Antibody Fv design against antibiotic biosynthesis monooxygenase from the Bacteroidota/Chlorobiota group

Target sequence: MKQIFIDQFIVPAIAQQEFKERMKVNRDFIKKLDGFVEDKAYERHDERGNLICITTAIWENEYVLQKAKEAVQQLYQQQGFDMKAMLQRLHISMERNTYQAITD

Starting Fv, numbered sequentially along each chain: VH: EVKLLESGGGLVQPGGSLKLSCAASGFPFSKSWMNWVRQAPGKGLEWIGEIYKDGSIINYTPSLKDKFIISRDNAKNTLYLQMIKVRSEDTALYYCVRIIVKTAEFESWGQGTLVTVSA VL: QAVVTQESALTTSPGETVTLTCRSSTGAGADRLLANWVQEKPDHLFTGLIGGTSNRVPGVPARFSGSLIGDKAALTITGAQTEDEAIYFCALYSNSQWVFGGGTKLTVL

All structures and binding effects described here were predicted by a model, and experiments might show otherwise.

Round 1. Heavy-chain Ile57→Lys / light-chain Leu34→Lys was predicted to weaken binding relative to the starting design, the first reference. Ile57, in CDR-H2, had rested against target Glu70 and Gln74, and Leu34, in CDR-L1, against target Asn61 and Tyr63. The variant could not be placed reliably. Long, charged side chains may have been poor substitutes for these nonpolar contacts, though neither swap was tested alone.

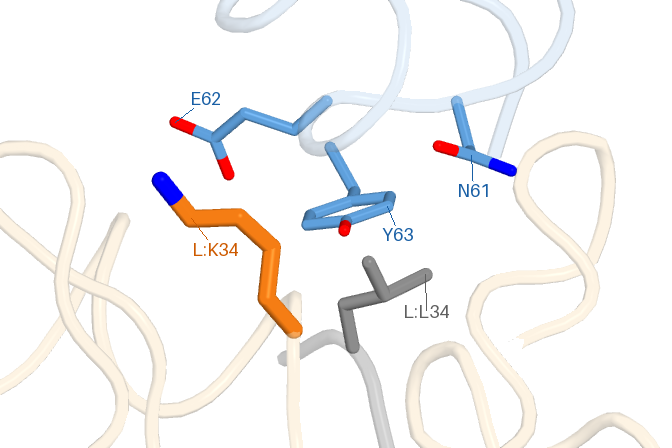
Light-chain Leu34→Lys beside target Asn61, Glu62 and Tyr63, with the old side chain gray, the new one orange and target residues blue. In every panel, a dashed line is a polar contact in that particular model; some don't hold up in repeat predictions, and the text doesn't count them.

Round 2. Heavy-chain Asn59→Arg / Ile99→Arg scored far below the reference. Asn59, in CDR-H2, had hydrogen-bonded to target Glu70, while Ile99, in CDR-H3, lay against target Tyr63. No dependable binding mode emerged. Arginine can pair with glutamate, but its length may have been excessive at position 59, or its charge hard to bury at 99.

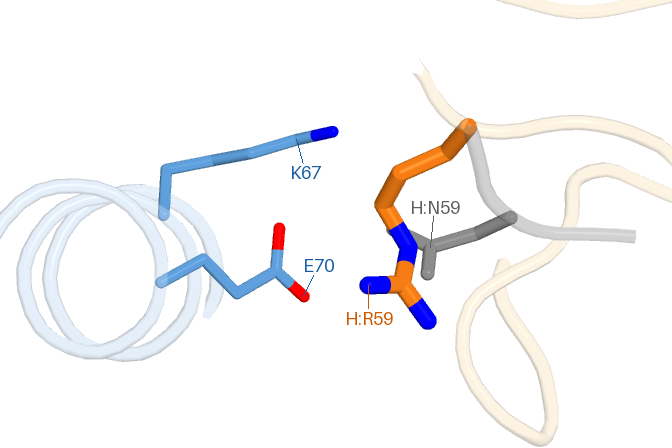
Heavy-chain Asn59→Arg with target Lys67 and Glu70.

Round 3. Heavy-chain Ile99→Val / light-chain Leu34→Thr was predicted to be neutral and was not kept. Both smaller residues still reached target Tyr63, although Thr34 no longer touched target Asn61. Elsewhere, heavy-chain Glu50 lost its hydrogen bond to Tyr63, heavy-chain Val101 traded target Val64 for Lys67, and light-chain Asp31 met target Gln100. Modest, uncharged trimming seemed tolerable.

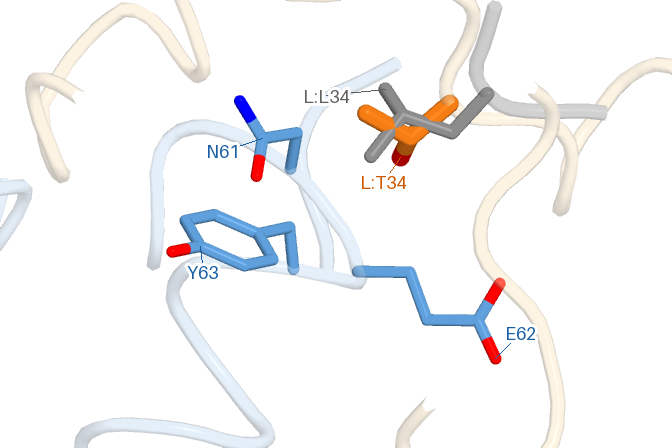
Light-chain Leu34→Thr with target Asn61, Glu62 and Tyr63.

Round 4. With heavy-chain Lys102→Thr / light-chain Trp98→Met, predicted affinity decreased sharply. Lys102, in CDR-H3, had lain along target Gly35 and Glu60 and made a backbone hydrogen bond to Asn61. Trp98, in CDR-L3, had pressed against target Tyr63. The variant's placement was uncertain, and losing either the lysine's reach or the broad aromatic ring could have been responsible.

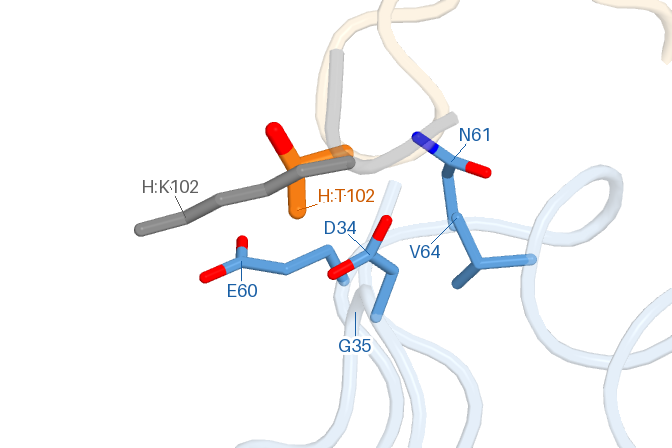
Heavy-chain Lys102→Thr with target Gly35, Glu60 and Asn61.

Round 5. Light-chain Tyr93→Trp was predicted to diminish binding. The larger ring kept this CDR-L3 position's contacts with target Tyr63 and Gln66 and extended to Lys67. That added contact did not account for the decline, although tryptophan may have been too bulky for the space.

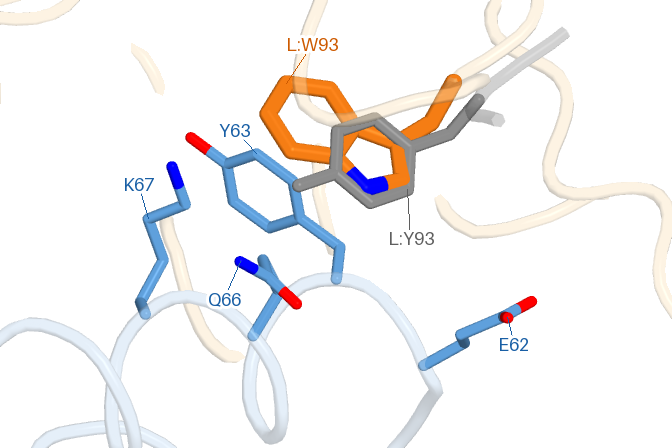
Light-chain Tyr93→Trp with target Tyr63, Gln66 and Lys67.

Round 6. Heavy-chain Lys53→Pro was predicted to boost binding and became the reference. Neither residue at this CDR-H2 position touched the target consistently. Light-chain Ser96 gained packing against target Gln66, while heavy-chain Trp33 and Val101 eased away from target Lys67 and Asp34, respectively. These shifts offered no clear explanation. Proline restricts the backbone and may have steadied the loop.

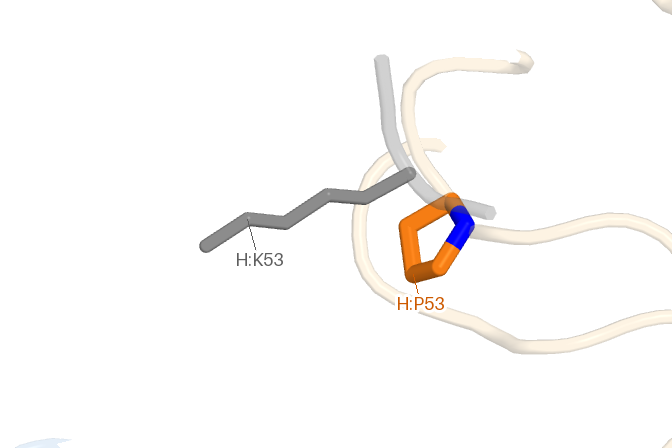
Heavy-chain Lys53→Pro, with no target residue near enough to be drawn.

Round 7. Predicted affinity increased with light-chain Tyr93→Phe / Ser96→Asn, and both CDR-L3 swaps were carried forward. Phe93 stayed against target Tyr63 and Gln66 but dropped a contact the tyrosine had by then made with Glu62. Ser96 had hydrogen-bonded to target Gln66; Asn96 still leaned on that residue but bonded to Lys67 and Glu70 instead. An amide can both accept and donate hydrogen bonds, which plausibly suited these oppositely charged neighbors, though the round did not separate the swaps.

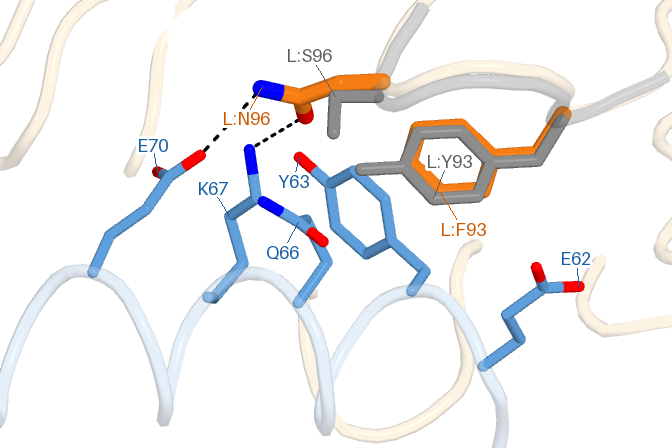
Light-chain Tyr93→Phe / Ser96→Asn with target Tyr63, Gln66, Lys67 and Glu70.

Round 8. Light-chain Leu34→Phe was predicted to be strongly deleterious. Phenylalanine retained the contacts with target Asn61 and Tyr63 and added Glu62. However, heavy-chain Ser56 lost a hydrogen bond to target Gln74, and light-chain Asn96 stopped packing against Gln66. The rigid ring may have displaced the Fv enough to disturb other loops.

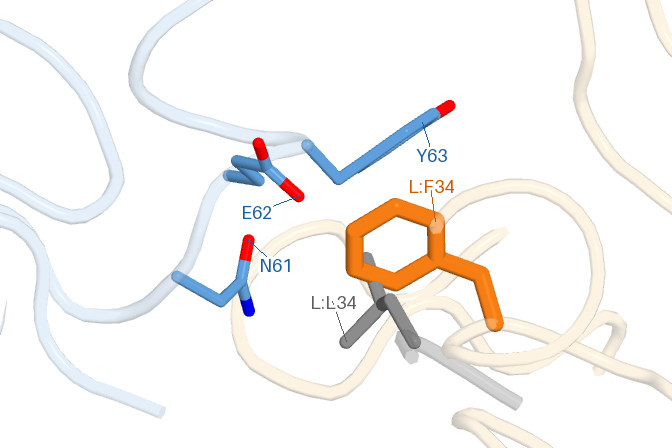
Light-chain Leu34→Phe with target Asn61, Glu62 and Tyr63.

Round 9. Heavy-chain Trp33→Gln / Val101→Ile scored level with the reference, which stayed in place. Trp33, in CDR-H1, had only grazed target Asp34 and Lys67, whereas Gln33 hydrogen-bonded to target Tyr63. In CDR-H3, Ile101 kept Tyr63 but exchanged target Val64 for Asp34. Both swaps may have been harmless, or their effects may have canceled.

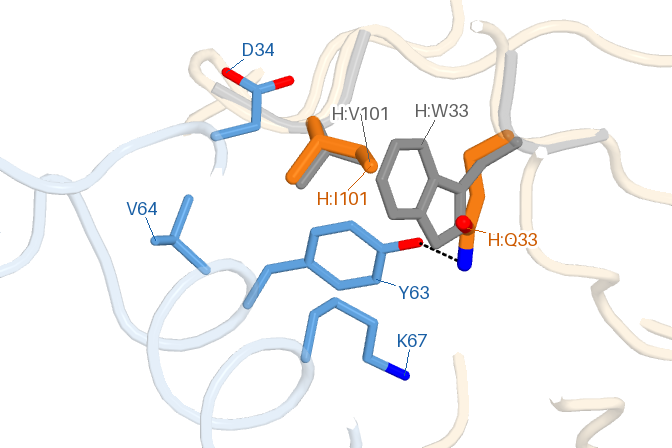
Heavy-chain Trp33→Gln / Val101→Ile with target Asp34, Tyr63, Val64 and Lys67.

Round 10. Light-chain Asp31→Leu / Leu34→Asp lowered predicted affinity. In CDR-L1, Leu31 reached target Gln100 where the aspartate had made no lasting contact. The new light-chain Asp34 still touched target Asn61 but replaced packing against Tyr63 with a hydrogen bond to its backbone. Heavy-chain Tyr52 also lost its bond to the backbone of target Lys67. The new interactions apparently did not repay these losses.

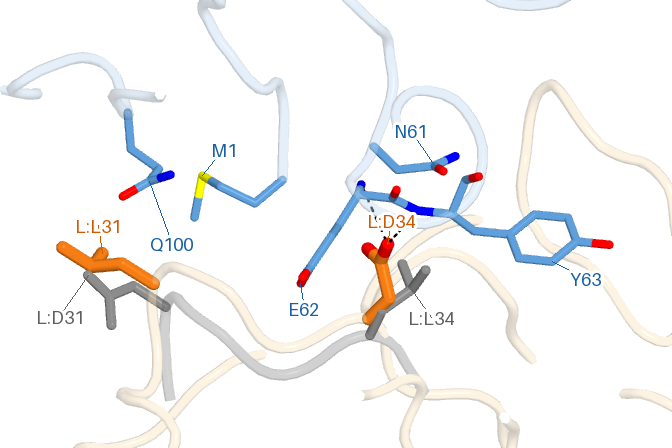
Light-chain Asp31→Leu / Leu34→Asp with target Asn61, Glu62, Tyr63 and Gln100.

Round 11. Heavy-chain Ile99→Leu / light-chain Leu34→Asp scored below the reference. Leu99 sat against target Tyr63 as isoleucine had, and heavy-chain Ser56 gained a backbone hydrogen bond to target Gln74. The aspartate gave up packing on target Asn61 and Tyr63, instead touching Glu62 and bonding to the backbone of Glu62 and Tyr63. Shared with round 10, it was the likelier cause, perhaps because it put a negative charge beside a glutamate and removed nonpolar cover from the tyrosine.

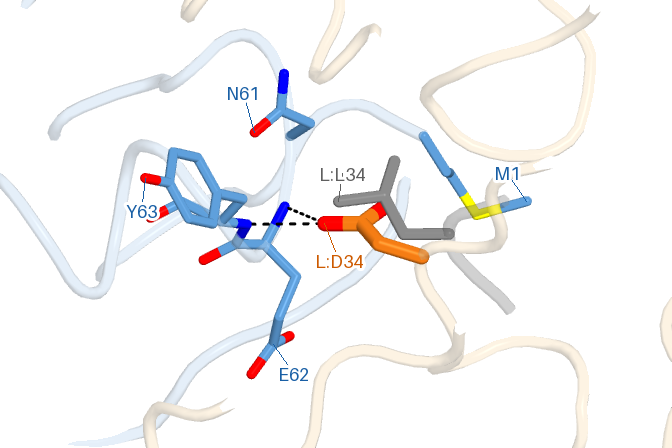
Light-chain Leu34→Asp with target Asn61, Glu62 and Tyr63.

Round 12. Heavy-chain Val101→Tyr was predicted to weaken binding greatly. Valine had nestled against target Tyr63 and Val64. Tyrosine kept both, spread onto target Asp34 and Lys67, and hydrogen-bonded to the Asp34 backbone, so lost contacts were not the explanation. Since isoleucine had been tolerated in round 9, the site probably accommodated a compact branched residue more easily than a ring.

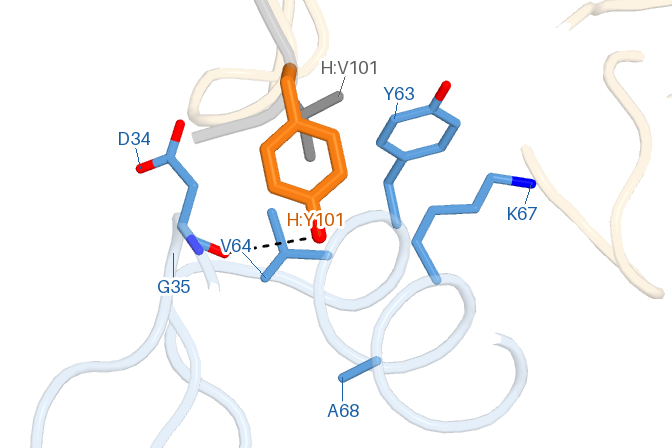
Heavy-chain Val101→Tyr with target Asp34, Tyr63, Val64 and Lys67.

Round 13. Predicted affinity fell steeply with heavy-chain Glu50→Ser. This CDR-H2 glutamate had hydrogen-bonded to target Tyr63 and formed a salt bridge with Lys67 while lying against it. Serine, short and uncharged, left the complex without a reliable arrangement. The glutamate's interactions apparently outweighed any repulsion from nearby target Glu70.

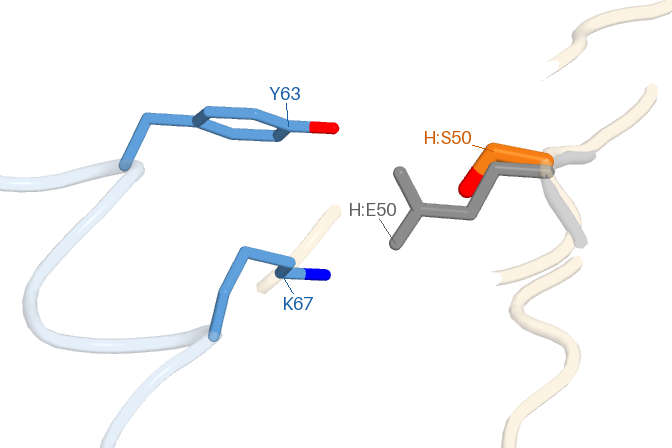
Heavy-chain Glu50→Ser laid onto the earlier design's pose, with target Tyr63 and Lys67.

Round 14. Heavy-chain Ile99→Leu / Glu105→Arg was predicted to strengthen binding, and the pair entered the reference. Leu99 preserved the contact with target Tyr63, while position 105, also in CDR-H3, had no persistent target contact before or after. Heavy-chain Trp33 gained a hydrogen bond to target Asp34, and heavy-chain Ser56 now bonded to target Gln74 through the backbone. The charge reversal may have complemented the target's acidic residues from a distance, or leucine may have fitted better; neither swap was isolated.

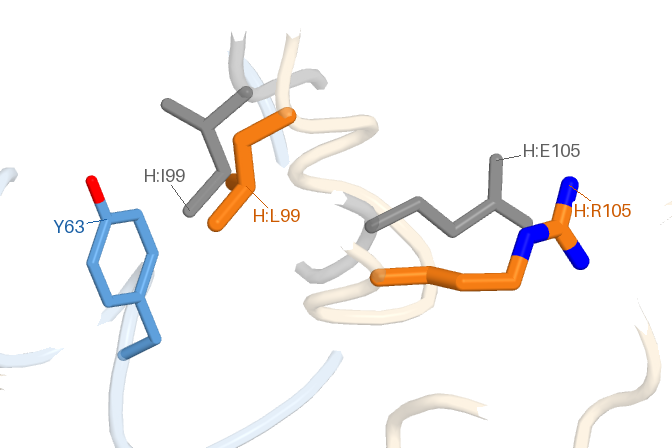
Heavy-chain Ile99→Leu / Glu105→Arg with target Tyr63.

Round 15. Light-chain Asn96→Ser, a return to the starting residue, was predicted to be deleterious. Serine recovered its hydrogen bond to target Gln66 but forfeited those to Lys67 and Glu70. This single swap showed that asparagine was favored in its own right, probably because its amide bridged the charged pair.

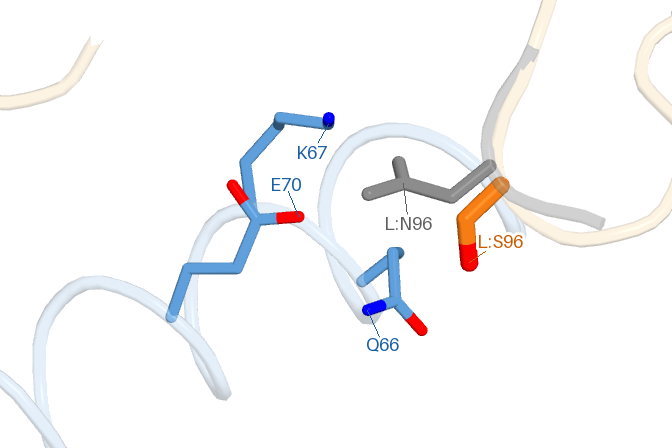
Light-chain Asn96→Ser with target Gln66, Lys67 and Glu70.

Round 16. Light-chain Phe93→Leu / Asn96→Thr was predicted to diminish binding. Leu93 held target Tyr63 but lost Gln66. Thr96 touched Gln66 without bonding to target Lys67 or Glu70, and heavy-chain Glu50 no longer packed against Lys67. Losing the amide was consistent with round 15, although removing the ring may also have mattered.

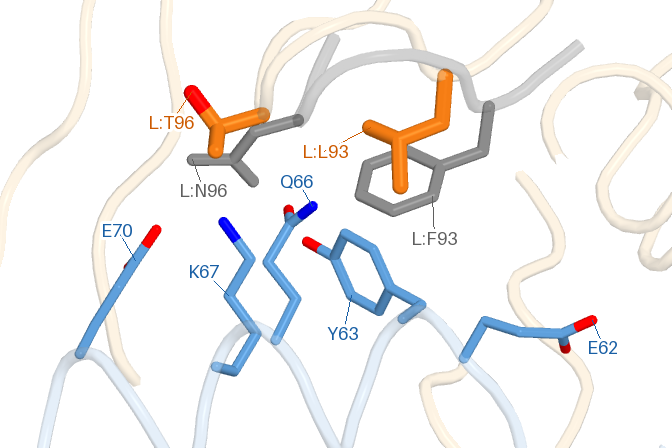
Light-chain Phe93→Leu / Asn96→Thr with target Tyr63, Gln66, Lys67 and Glu70.

Round 17. Heavy-chain Glu50→Asn / Tyr52→Ser scored far below the reference. Glu50 had engaged target Tyr63 and Lys67, while Tyr52, also in CDR-H2, had lain against Lys67 and hydrogen-bonded to its backbone and to target Glu70. The variant found no trustworthy placement. As in round 13, the salt bridge had been removed, so the separate cost of losing Tyr52 remained unknown.

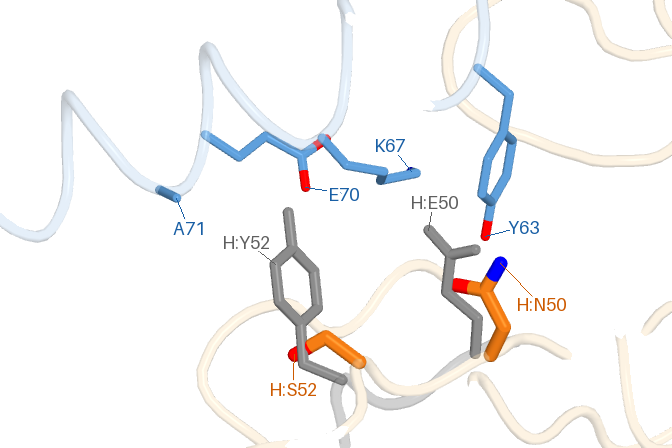
Heavy-chain Glu50→Asn / Tyr52→Ser laid onto the earlier design's pose, with target Tyr63, Lys67 and Glu70.

The best design was the reference from round 14, carrying heavy-chain Lys53→Pro / Ile99→Leu / Glu105→Arg and light-chain Tyr93→Phe / Ser96→Asn. It scored far above the start, and its interface was predicted with confidence.

Final Fv: VH: EVKLLESGGGLVQPGGSLKLSCAASGFPFSKSWMNWVRQAPGKGLEWIGEIYPDGSIINYTPSLKDKFIISRDNAKNTLYLQMIKVRSEDTALYYCVRLIVKTARFESWGQGTLVTVSA VL: QAVVTQESALTTSPGETVTLTCRSSTGAGADRLLANWVQEKPDHLFTGLIGGTSNRVPGVPARFSGSLIGDKAALTITGAQTEDEAIYFCALFSNNQWVFGGGTKLTVL

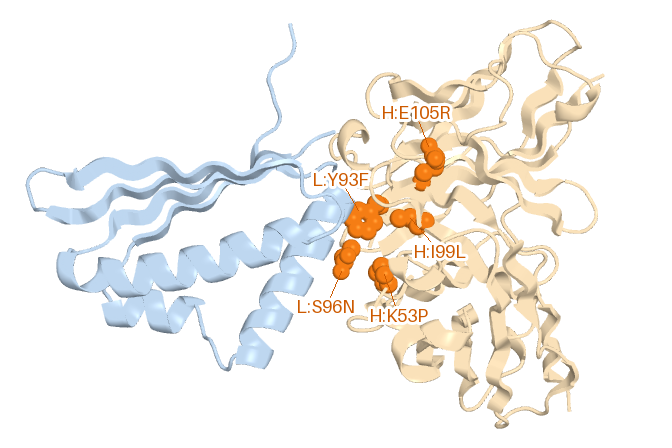
The whole final complex, with the target pale blue, the Fv pale orange and side chains that differ from the start as orange spheres.

The predictions favored a close, mostly nonpolar fit around Tyr63 on the target's helix. Heavy-chain Leu99, Val101 and Ala104 and light-chain Leu34, Phe93 and Trp98 supplied it. Moderate size was preferred: enlarging heavy-chain 101 to tyrosine, light-chain 34 to phenylalanine or light-chain 93 to tryptophan lowered predicted affinity despite added contacts. Every variant with a charge at light-chain 34 or heavy-chain 99 also scored lower, though always alongside another swap.

Target Lys67 and Glu70 called for polar partners. The predictions most clearly supported an acid at heavy-chain 50 and an asparagine amide at light-chain 96, and disfavored serine at either. Heavy-chain Tyr52 and Asn59 extended that network, with Ile57 and Lys102 covering its flanks near target Gln74 and Glu60, but these were changed only in pairs. Outside the contact surface, the predictions favored proline at heavy-chain 53 and, together with Leu99, arginine at heavy-chain 105.